The target is a CBS domain-containing protein from Gammaproteobacteria.

Target sequence: MKISQMMQRKLITLDMDDTLANAKKLFEQHNMHHILINNKSTLAGVITDRDLWQNLSPTVGTRNETPQDSFILNKKVHLIMARDLITATEEVSLTDAILLFHDHKISCLPVVNENQQAVGIITWRDIIKVIAVQYRRKTNDNLTTHSDSQKVINTDNHDDIDNK

Starting minibinder sequence: SEKAAIFLVKLLYSLLKHNGASEEEMEYTYGTLALILRAVPALEDYAKELEKDPEGFMEWLMQQ

Co-folded model of the target and the binder:
Amino acid sequence: MKISQMMQRKLITLDMDDTLANAKKLFEQHNMHHILINNKSTLAGVITDRDLWQNLSPTVGTRNETPQDSFILNKKVHLIMARDLITATEEVSLTDAILLFHDHKISCLPVVNENQQAVGIITWRDIIKVIAVQYRRKTNDNLTTHSDSQKVINTDNHDDIDNK
Amino acid sequence: SEKAAIFLVKLLYSLLKHNGASEEEMEYTYGTLALILRAVPALEDYAKELEKDPEGFMEWLMQQ
Repeated sequence: MKISQMMQRKLITLDMDDTLANAKKLFEQHNMHHILINNKSTLAGVITDRDLWQNLSPTVGTRNETPQDSFILNKKVHLIMARDLITATEEVSLTDAILLFHDHKISCLPVVNENQQAVGIITWRDIIKVIAVQYRRKTNDNLTTHSDSQKVINTDNHDDIDNK
Repeated sequence: SEKAAIFLVKLLYSLLKHNGASEEEMEYTYGTLALILRAVPALEDYAKELEKDPEGFMEWLMQQ
């Protein structure tokens, strides 16, 4: 299986000069944990919701929001984004992607084209879900095959014990 | 195989712990780990122990 068959193609991105407030809004509007950061057309970094919240106080977004909260929210995302990214191309297999997650201890894997433009993303959550779907299909196939085999072996003949 | 299934289970558990998965995400993944173990008949007892005490079993398994 190639990662291009499972990756998220609808990317939610920011530019390097966008603010932490912009990132906060996107994380609040979408059920996601990673935002890709572009420098013009090329991938420059990643910011996570965890990285964002580590830079914000509990008063952000409340009536108790302080001038310091406003100052932090106006900081640019490139000041806190991760830069030295592990990336993949569309031809990478799922197995190799899992190894990249393990070997590099990453939480997401941006997928880039030959021009270093992001064309997709895979998260560790996506990997867990894909593996879950594969093994649920195997379990369903095994249950169907086992039931058919047991029926051929006449598990219903256990009910025929009364026939003696 | 047994070794391959155990390796995959350990790998996925490590990913969850490294990334600080939520309680809901942990429970979802424990279900998947049990399915991986049950796919190998020799590991049925492991799957049962995981379903009984997921965190306790996985912490034990990681030390094997």

All structures and binding changes described here were predicted by a computational model, not measured.

The first candidate made two swaps in the starting binder, which served as the template: Leu35→Asp and Met62→Glu. Leu35, in helix 2, lay against target Tyr135 and Arg136, while Met62, in helix 4, had no lasting contact. Predicted affinity was far lower, and no reliable bound arrangement emerged. A charge beside the target's aromatic ring may have been costly, though losing Met62 could also have disturbed the binder's fold.

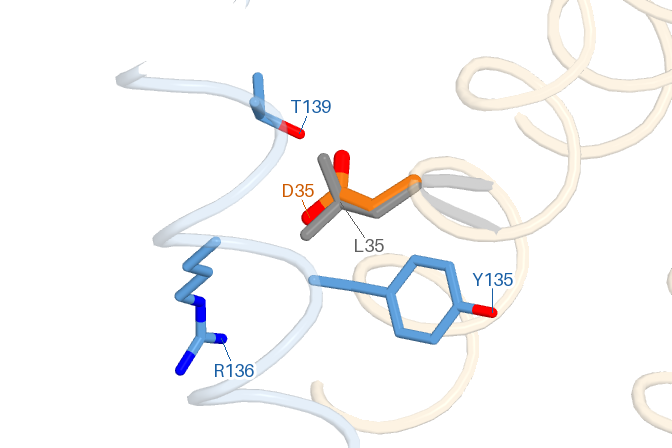
Leu35→Asp laid onto the template's pose near target Tyr135, Arg136 and Thr139, with the old side chain gray, the new one orange and target residues blue. Dashes in these pictures mark polar contacts in a single prediction; only those that persist from model to model count as bonds in the text.

Next came Gly20→Gln, at a loop position that grazed target Arg50, and Thr29→Leu, where helix 2 met target Ile128. This candidate ranked about level with the template and was not adopted. Gln20 and Leu29 only brushed those same partners, suggesting that the added length found little to grip.

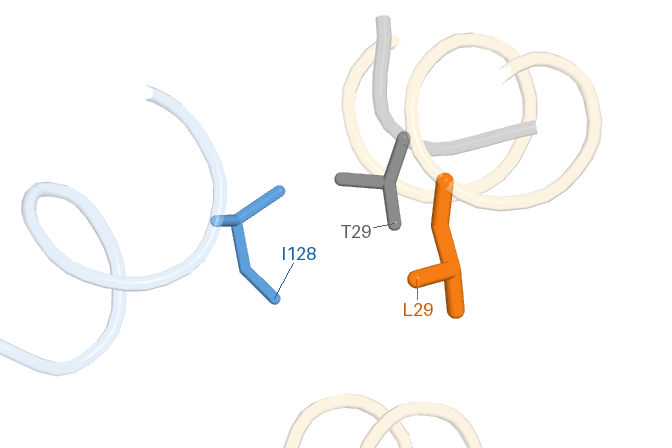
Thr29→Leu beside target Ile128.

Leu12→Ile altered a helix 1 contact with target Ile128 and Ile131, while Tyr28→Glu replaced a helix 2 ring resting on target Ile128, Lys129 and Ala132. Predicted affinity hardly moved, and the template stayed. Ile12 kept both partners, as might be expected of a similar hydrophobic residue. Glu28 made no consistent contact, so the ring seemed dispensable in this pairing.

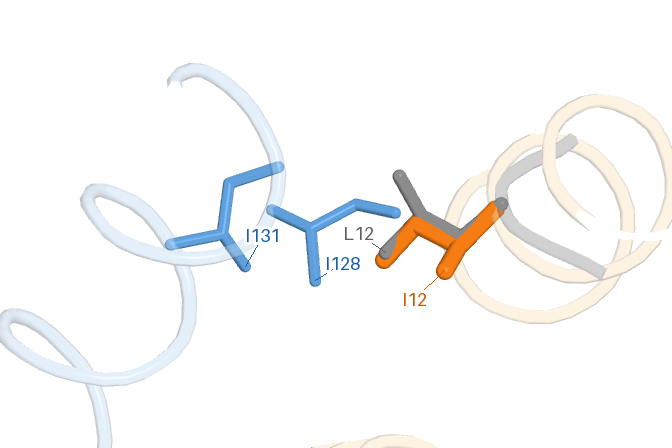
Leu12→Ile with target Ile128 and Ile131.

Leu35→Met and Ile36→Thr changed helix 2 neighbors that both touched target Tyr135, with Leu35 also reaching target Arg136. The pair was predicted to impair binding severely, and the binder could not be placed with confidence. Methionine remains hydrophobic, making the smaller, more polar Thr36 the likelier cause, though neither swap was tested alone.

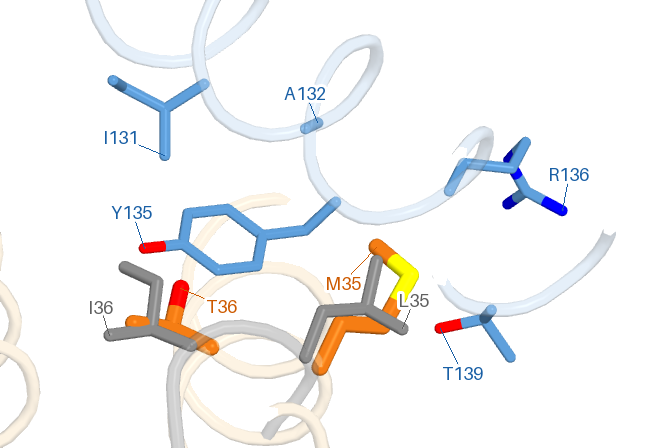
Leu35→Met and Ile36→Thr among target Ile131, Ala132, Tyr135, Arg136 and Thr139.

Two tyrosines entered helix 1 through Leu12→Tyr and His18→Tyr. Leu12 sat against target Ile128 and Ile131, and His18 leaned on target Lys105 and hydrogen-bonded to its backbone. The result was a much poorer predicted binder, with no dependable pose. A bulky phenol may not have fitted where leucine and isoleucine did, although the swap at 18 could share the blame.

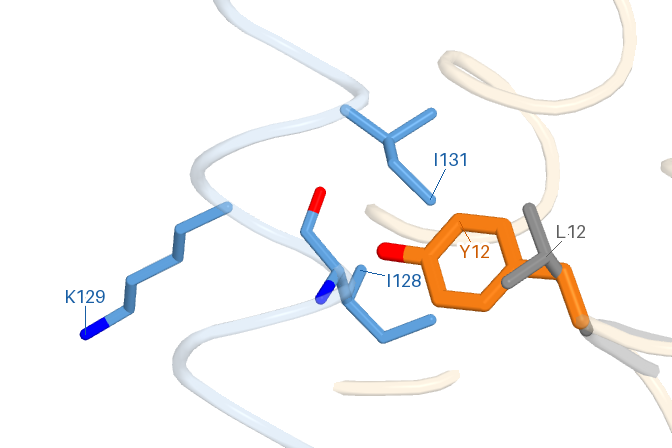
Leu12→Tyr laid onto the template's pose, with target Ile128, Lys129 and Ile131.

Leu8→Tyr and Leu15→Lys replaced helix 1 leucines that met target Tyr135 and Phe101, respectively. This candidate ranked far lower, and its position on the target was uncertain. Burying lysine's charge against a phenylalanine would mean shedding water without gaining a polar partner, a plausible penalty to which the larger Tyr8 may have added.

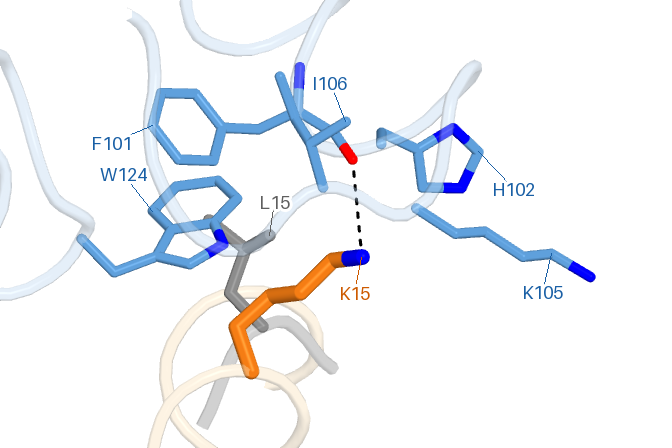
Leu15→Lys with target Phe101, His102, Lys105, Ile106 and Trp124.

His18→Glu changed the residue bonded to the backbone of target Lys105, and Glu25→Arg reversed the helix 2 charge that formed a salt bridge with target Arg125. Together they were predicted to diminish binding sharply. No convincing complex formed, perhaps because an attraction had become a repulsion between two arginines; losing the histidine may also have mattered.

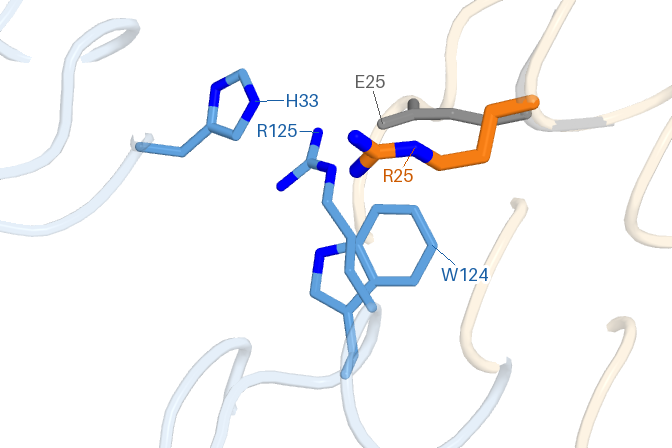
Glu25→Arg overlaid on the template's pose, near target His33, Trp124 and Arg125.

Another candidate combined Glu25→Leu, at the salt bridge to target Arg125, with Tyr28→Leu, at the ring lying over target Ile128, Lys129 and Ala132. Predicted affinity was lower. Leu25 touched target Trp124 and Arg125, Leu28 retained Ile128 and Lys129, and binder Glu24 took over the salt bridge. However, the binder shifted, and its Leu11 lost target Ile98 and His102 while its Leu12 lost Ile128. The local gains apparently did not repay those losses along helix 1.

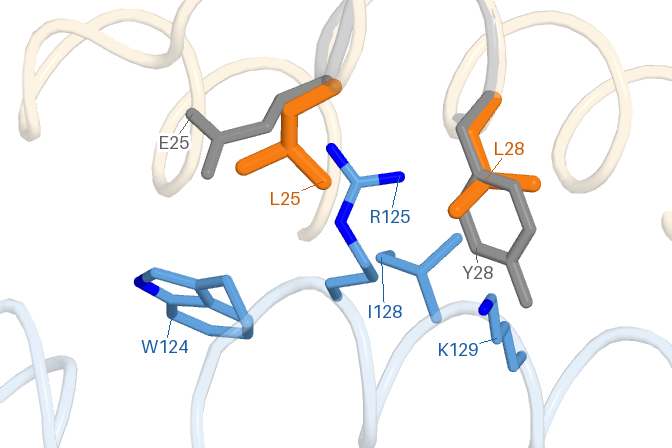
Tyr28→Leu and Glu25→Leu with target Trp124, Arg125, Ile128 and Lys129, the old binder laid onto the new pose.

Leu15→Ser shortened the side chain facing target Phe101. Alongside it, Asn19→Glu changed a helix 1 residue that touched target Ser107 and Trp124 and hydrogen-bonded through its backbone to target Arg50. The candidate ranked lower. Glu19 still met Ser107 and Trp124, but Ser15 traded Phe101 for Trp124, and the binder moved, separating its Leu8 from target Tyr135. Serine was probably too small and polar to anchor the helix as leucine had.

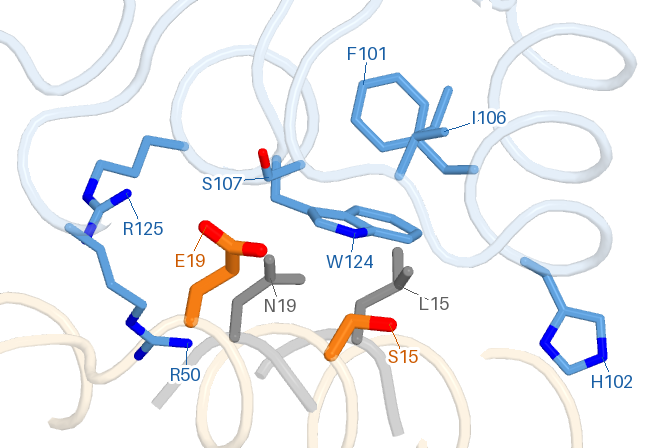
Asn19→Glu and Leu15→Ser amid target Arg50, Phe101, Ser107, Trp124 and their neighbors.

Tyr28→Phe and Thr32→Val each removed a hydroxyl from helix 2. Tyr28 had contacted target Ile128, Lys129 and Ala132, and Thr32 had contacted Ile131 and Ala132. Predicted binding was essentially unchanged, so the template stood. Phe28 gave up only Lys129 and Val32 kept both partners, implying that neither hydroxyl contributed much.

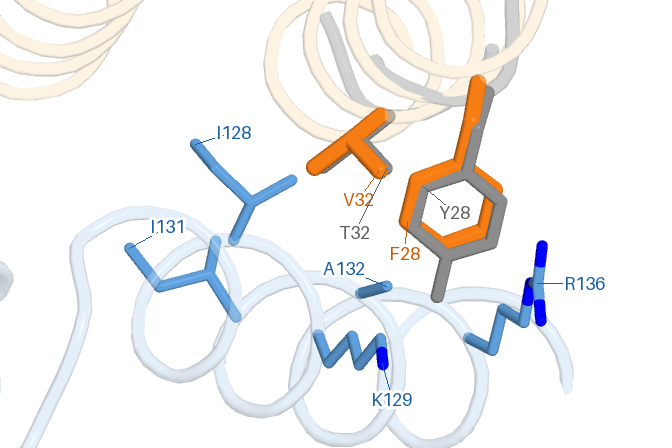
Tyr28→Phe and Thr32→Val facing target Ile128, Lys129, Ile131, Ala132 and Arg136.

Leu8→Tyr returned, now with Ala21→Leu. Leu8 rested on target Tyr135, and Ala21, in the loop, on target Trp124. This was a poorer predicted binder. Tyr8 met target Ile98 instead, and Leu21 added target Arg125, but binder Leu12 and Asn19 lost target Ile128 and Ser107, respectively. The extra bulk may have eased other contacts apart.

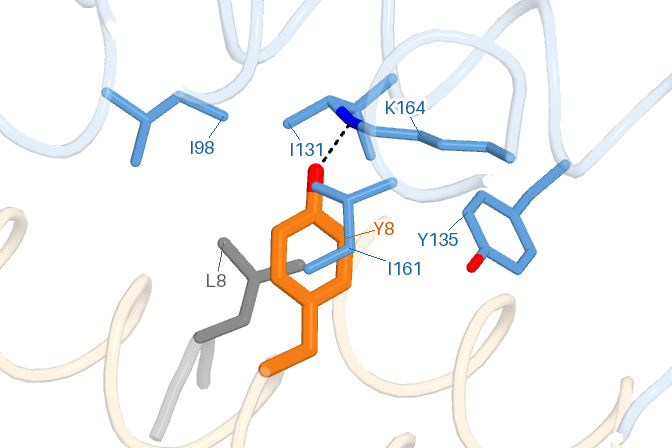
Leu8→Tyr with target Ile98, Ile131, Tyr135, Ile161 and Lys164.

Leu16→Ala trimmed a helix 1 side chain touching target Trp124 and Ile128, and Leu35→Ala trimmed the one against target Tyr135 and Arg136. The pair was predicted to improve binding and became the new template. Ala16 still met Trp124, Ala35 only skimmed target Tyr135 and Thr139, and binder Leu15 gained Trp124, although binder His18 lost its hydrogen bond. Smaller side chains may have let their neighbors settle more closely, but the two swaps' contributions could not be separated.

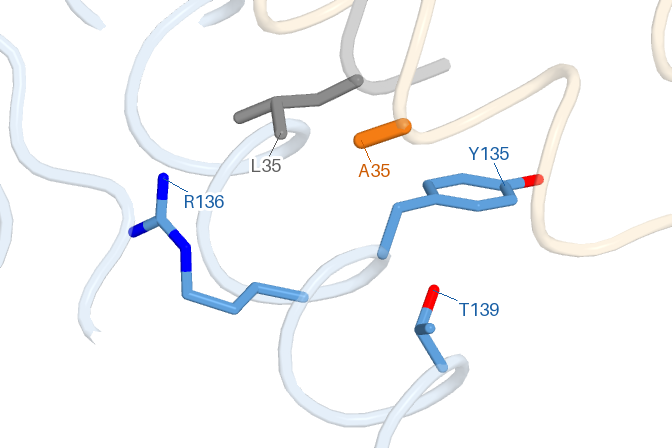
Leu35→Ala beside target Tyr135, Arg136 and Thr139.

On this template, Leu11→Tyr enlarged a helix 1 contact with target Ile98 and His102, and Ile36→Phe enlarged a helix 2 contact with target Ile131 and Tyr135. Predicted affinity was much lower. Tyr11 hydrogen-bonded to the backbone of target Phe101 and His102, and Phe36 kept its partners, yet the binder slid, parting its Leu12 from Ile131 and its Leu15 from Phe101. The rings seemingly displaced packing that was worth more than the new bonds.

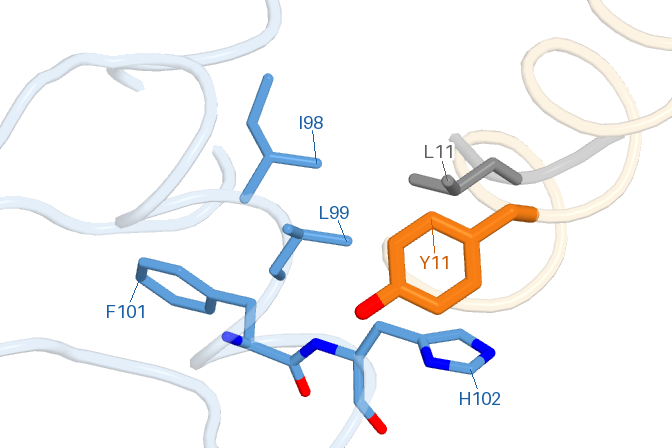
Leu11→Tyr near target Ile98, Leu99, Phe101 and His102.

Glu25→Leu was then paired with Ile36→Glu. Glu25 lay against target Trp124 and bridged to Arg125, while Ile36 nestled by target Ile131 and Tyr135. These swaps were predicted to impair binding greatly, leaving no trustworthy pose. Removing a charge from its partner while placing another on a hydrophobic patch probably mismatched both sites.

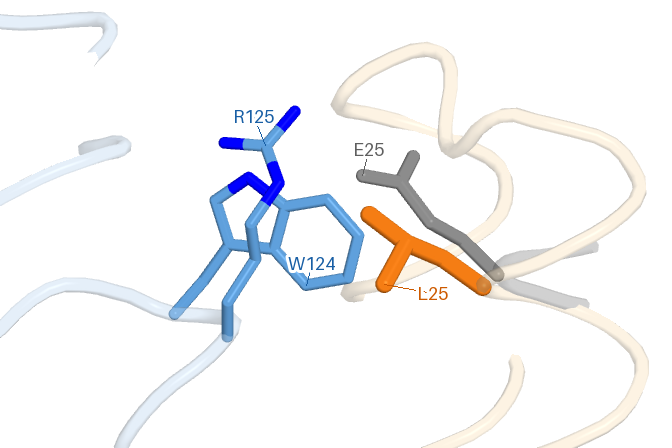
Glu25→Leu superimposed on the template's pose, with target Trp124 and Arg125.

Glu24→Gly changed a helix 2 residue with no persistent target contact, and Thr32→Asn changed one tucked against target Ile128, Ile131 and Ala132. The candidate ranked far lower and could not be positioned reliably. Glycine tends to destabilize helices, and asparagine's polar amide may have suited this nonpolar patch less well than threonine or valine.

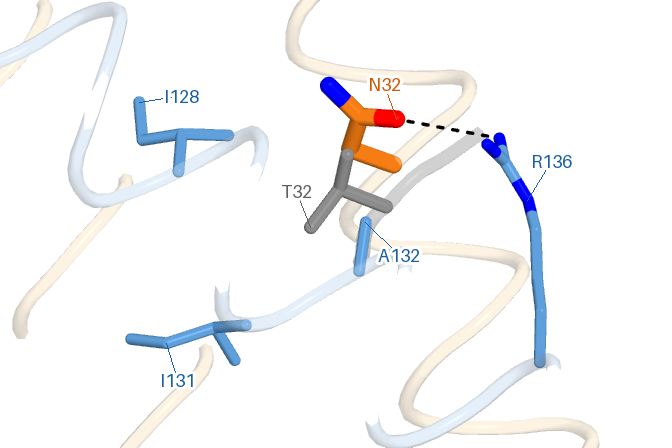
Thr32→Asn among target Ile128, Ile131, Ala132 and Arg136.

Leu15→Tyr and Gly20→Tyr followed. Leu15 now spanned target Phe101 and Trp124, whereas Gly20 only brushed target Arg50. They yielded a far poorer predicted binder. Tyr15 kept both aromatic partners and hydrogen-bonded to the backbone of target Ile106, while Tyr20 found no stable partner. The binder shifted, and its Asn19 and Ala21 came off Trp124, possibly through crowding at 15 or an altered loop shape.

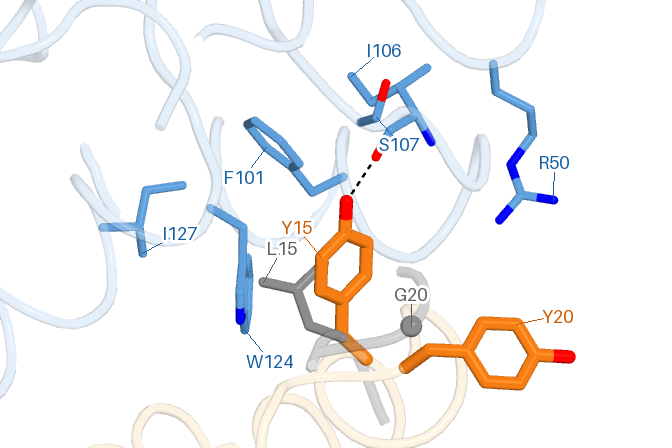
Leu15→Tyr and Gly20→Tyr with target Arg50, Phe101, Ile106, Ser107, Trp124 and Ile127.

Phe7→Arg in helix 1 and Glu24→Lys in helix 2 replaced residues that had no regular contact with the target. The combination was predicted to boost binding and was carried forward as the template. Neither new side chain engaged the target steadily, though binder Leu15 gained target Ile127. The contacts did not really explain the gain; longer-range attraction to acidic target residues was one possibility.

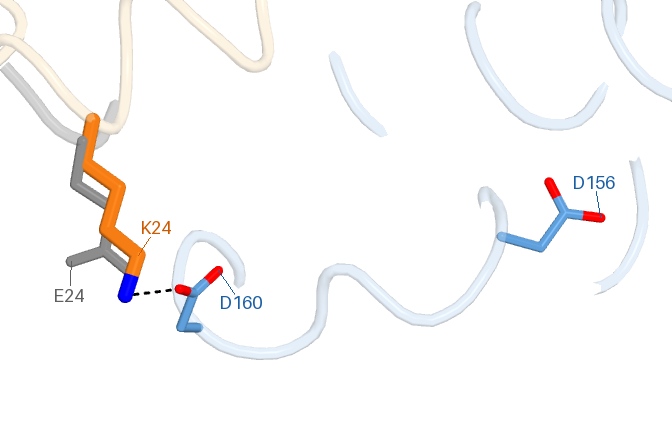
Glu24→Lys with target Asp156 and Asp160.

Glu25→Pro replaced the residue touching target Trp124 and paired with Arg125, while Thr29→Asn changed one that now just grazed target Ile128. Predicted affinity was far lower, with no credible bound arrangement. Proline cannot make the salt bridge and can distort a helix, so it was the likelier cause.

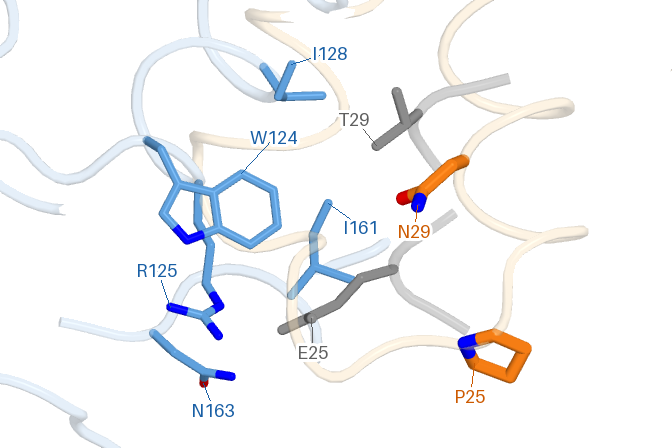
Glu25→Pro and Thr29→Asn laid onto the template's pose, with target Trp124, Arg125, Ile128, Ile161 and Asn163.

Thr32→Val revisited the contact with target Ile131 and Ala132, accompanied by Arg38→Lys at a helix 2 position lacking any steady partner. The candidate ranked about the same, and the template was retained. Val32 held both contacts and Lys38 gained none, again suggesting that threonine and valine, similar in shape, were interchangeable at 32.

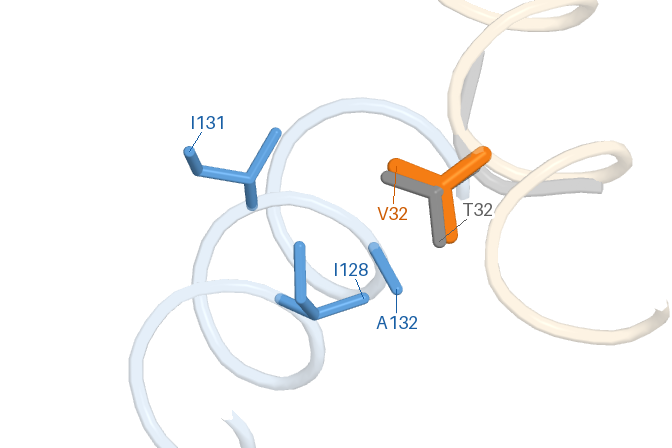
Thr32→Val beside target Ile128, Ile131 and Ala132.

The best design overall carried Phe7→Arg, Leu16→Ala, Glu24→Lys and Leu35→Ala. It ranked far higher than the start, and its interface was predicted with confidence.

Final sequence: SEKAAIRLVKLLYSLAKHNGASEKEMEYTYGTLAAILRAVPALEDYAKELEKDPEGFMEWLMQQ

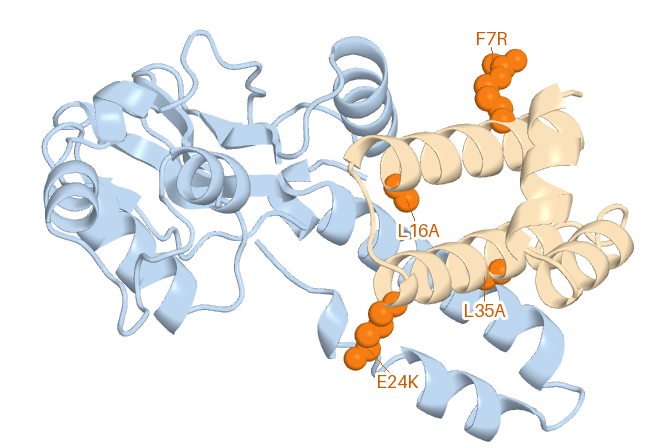
The whole final complex, with the target pale blue, the binder pale orange and the side chains that differ from the start as orange spheres.

Against this target, the predictions favored two helices presenting mostly aliphatic side chains of modest size. On helix 1, binder Leu8 met target Tyr135, Leu11 met Ile98 and His102, Leu12 met Ile128 and Ile131, and Leu15 met Phe101, Trp124 and Ile127. Isoleucine was also tolerated at 12. Toward the loop, binder His18, Asn19 and Ala21 covered target Lys105, Ser107 and Trp124.

On helix 2, the predictions favored binder Glu25 opposite target Arg125, threonine or valine at 32 against target Ile131 and Ala132, and Ile36 and Ala39 against target Tyr135. Binder Tyr28 lay in the interface but appeared replaceable. Alanines at binder positions 16 and 35 helped as a pair, as did positive charges at 7 and 24.

The changes to avoid in the binder were aromatic rings at 8, 11, 12, 15 or 36, polar or charged residues at 15 or 36, asparagine at 32, aspartate at 35 and loss of Glu25. Because every swap came with a partner, each of these cautions is an inference. Several candidates gained a hydrogen bond yet shifted and ranked lower, so the predictions favored preserving the hydrophobic fit of both helices over adding an isolated contact.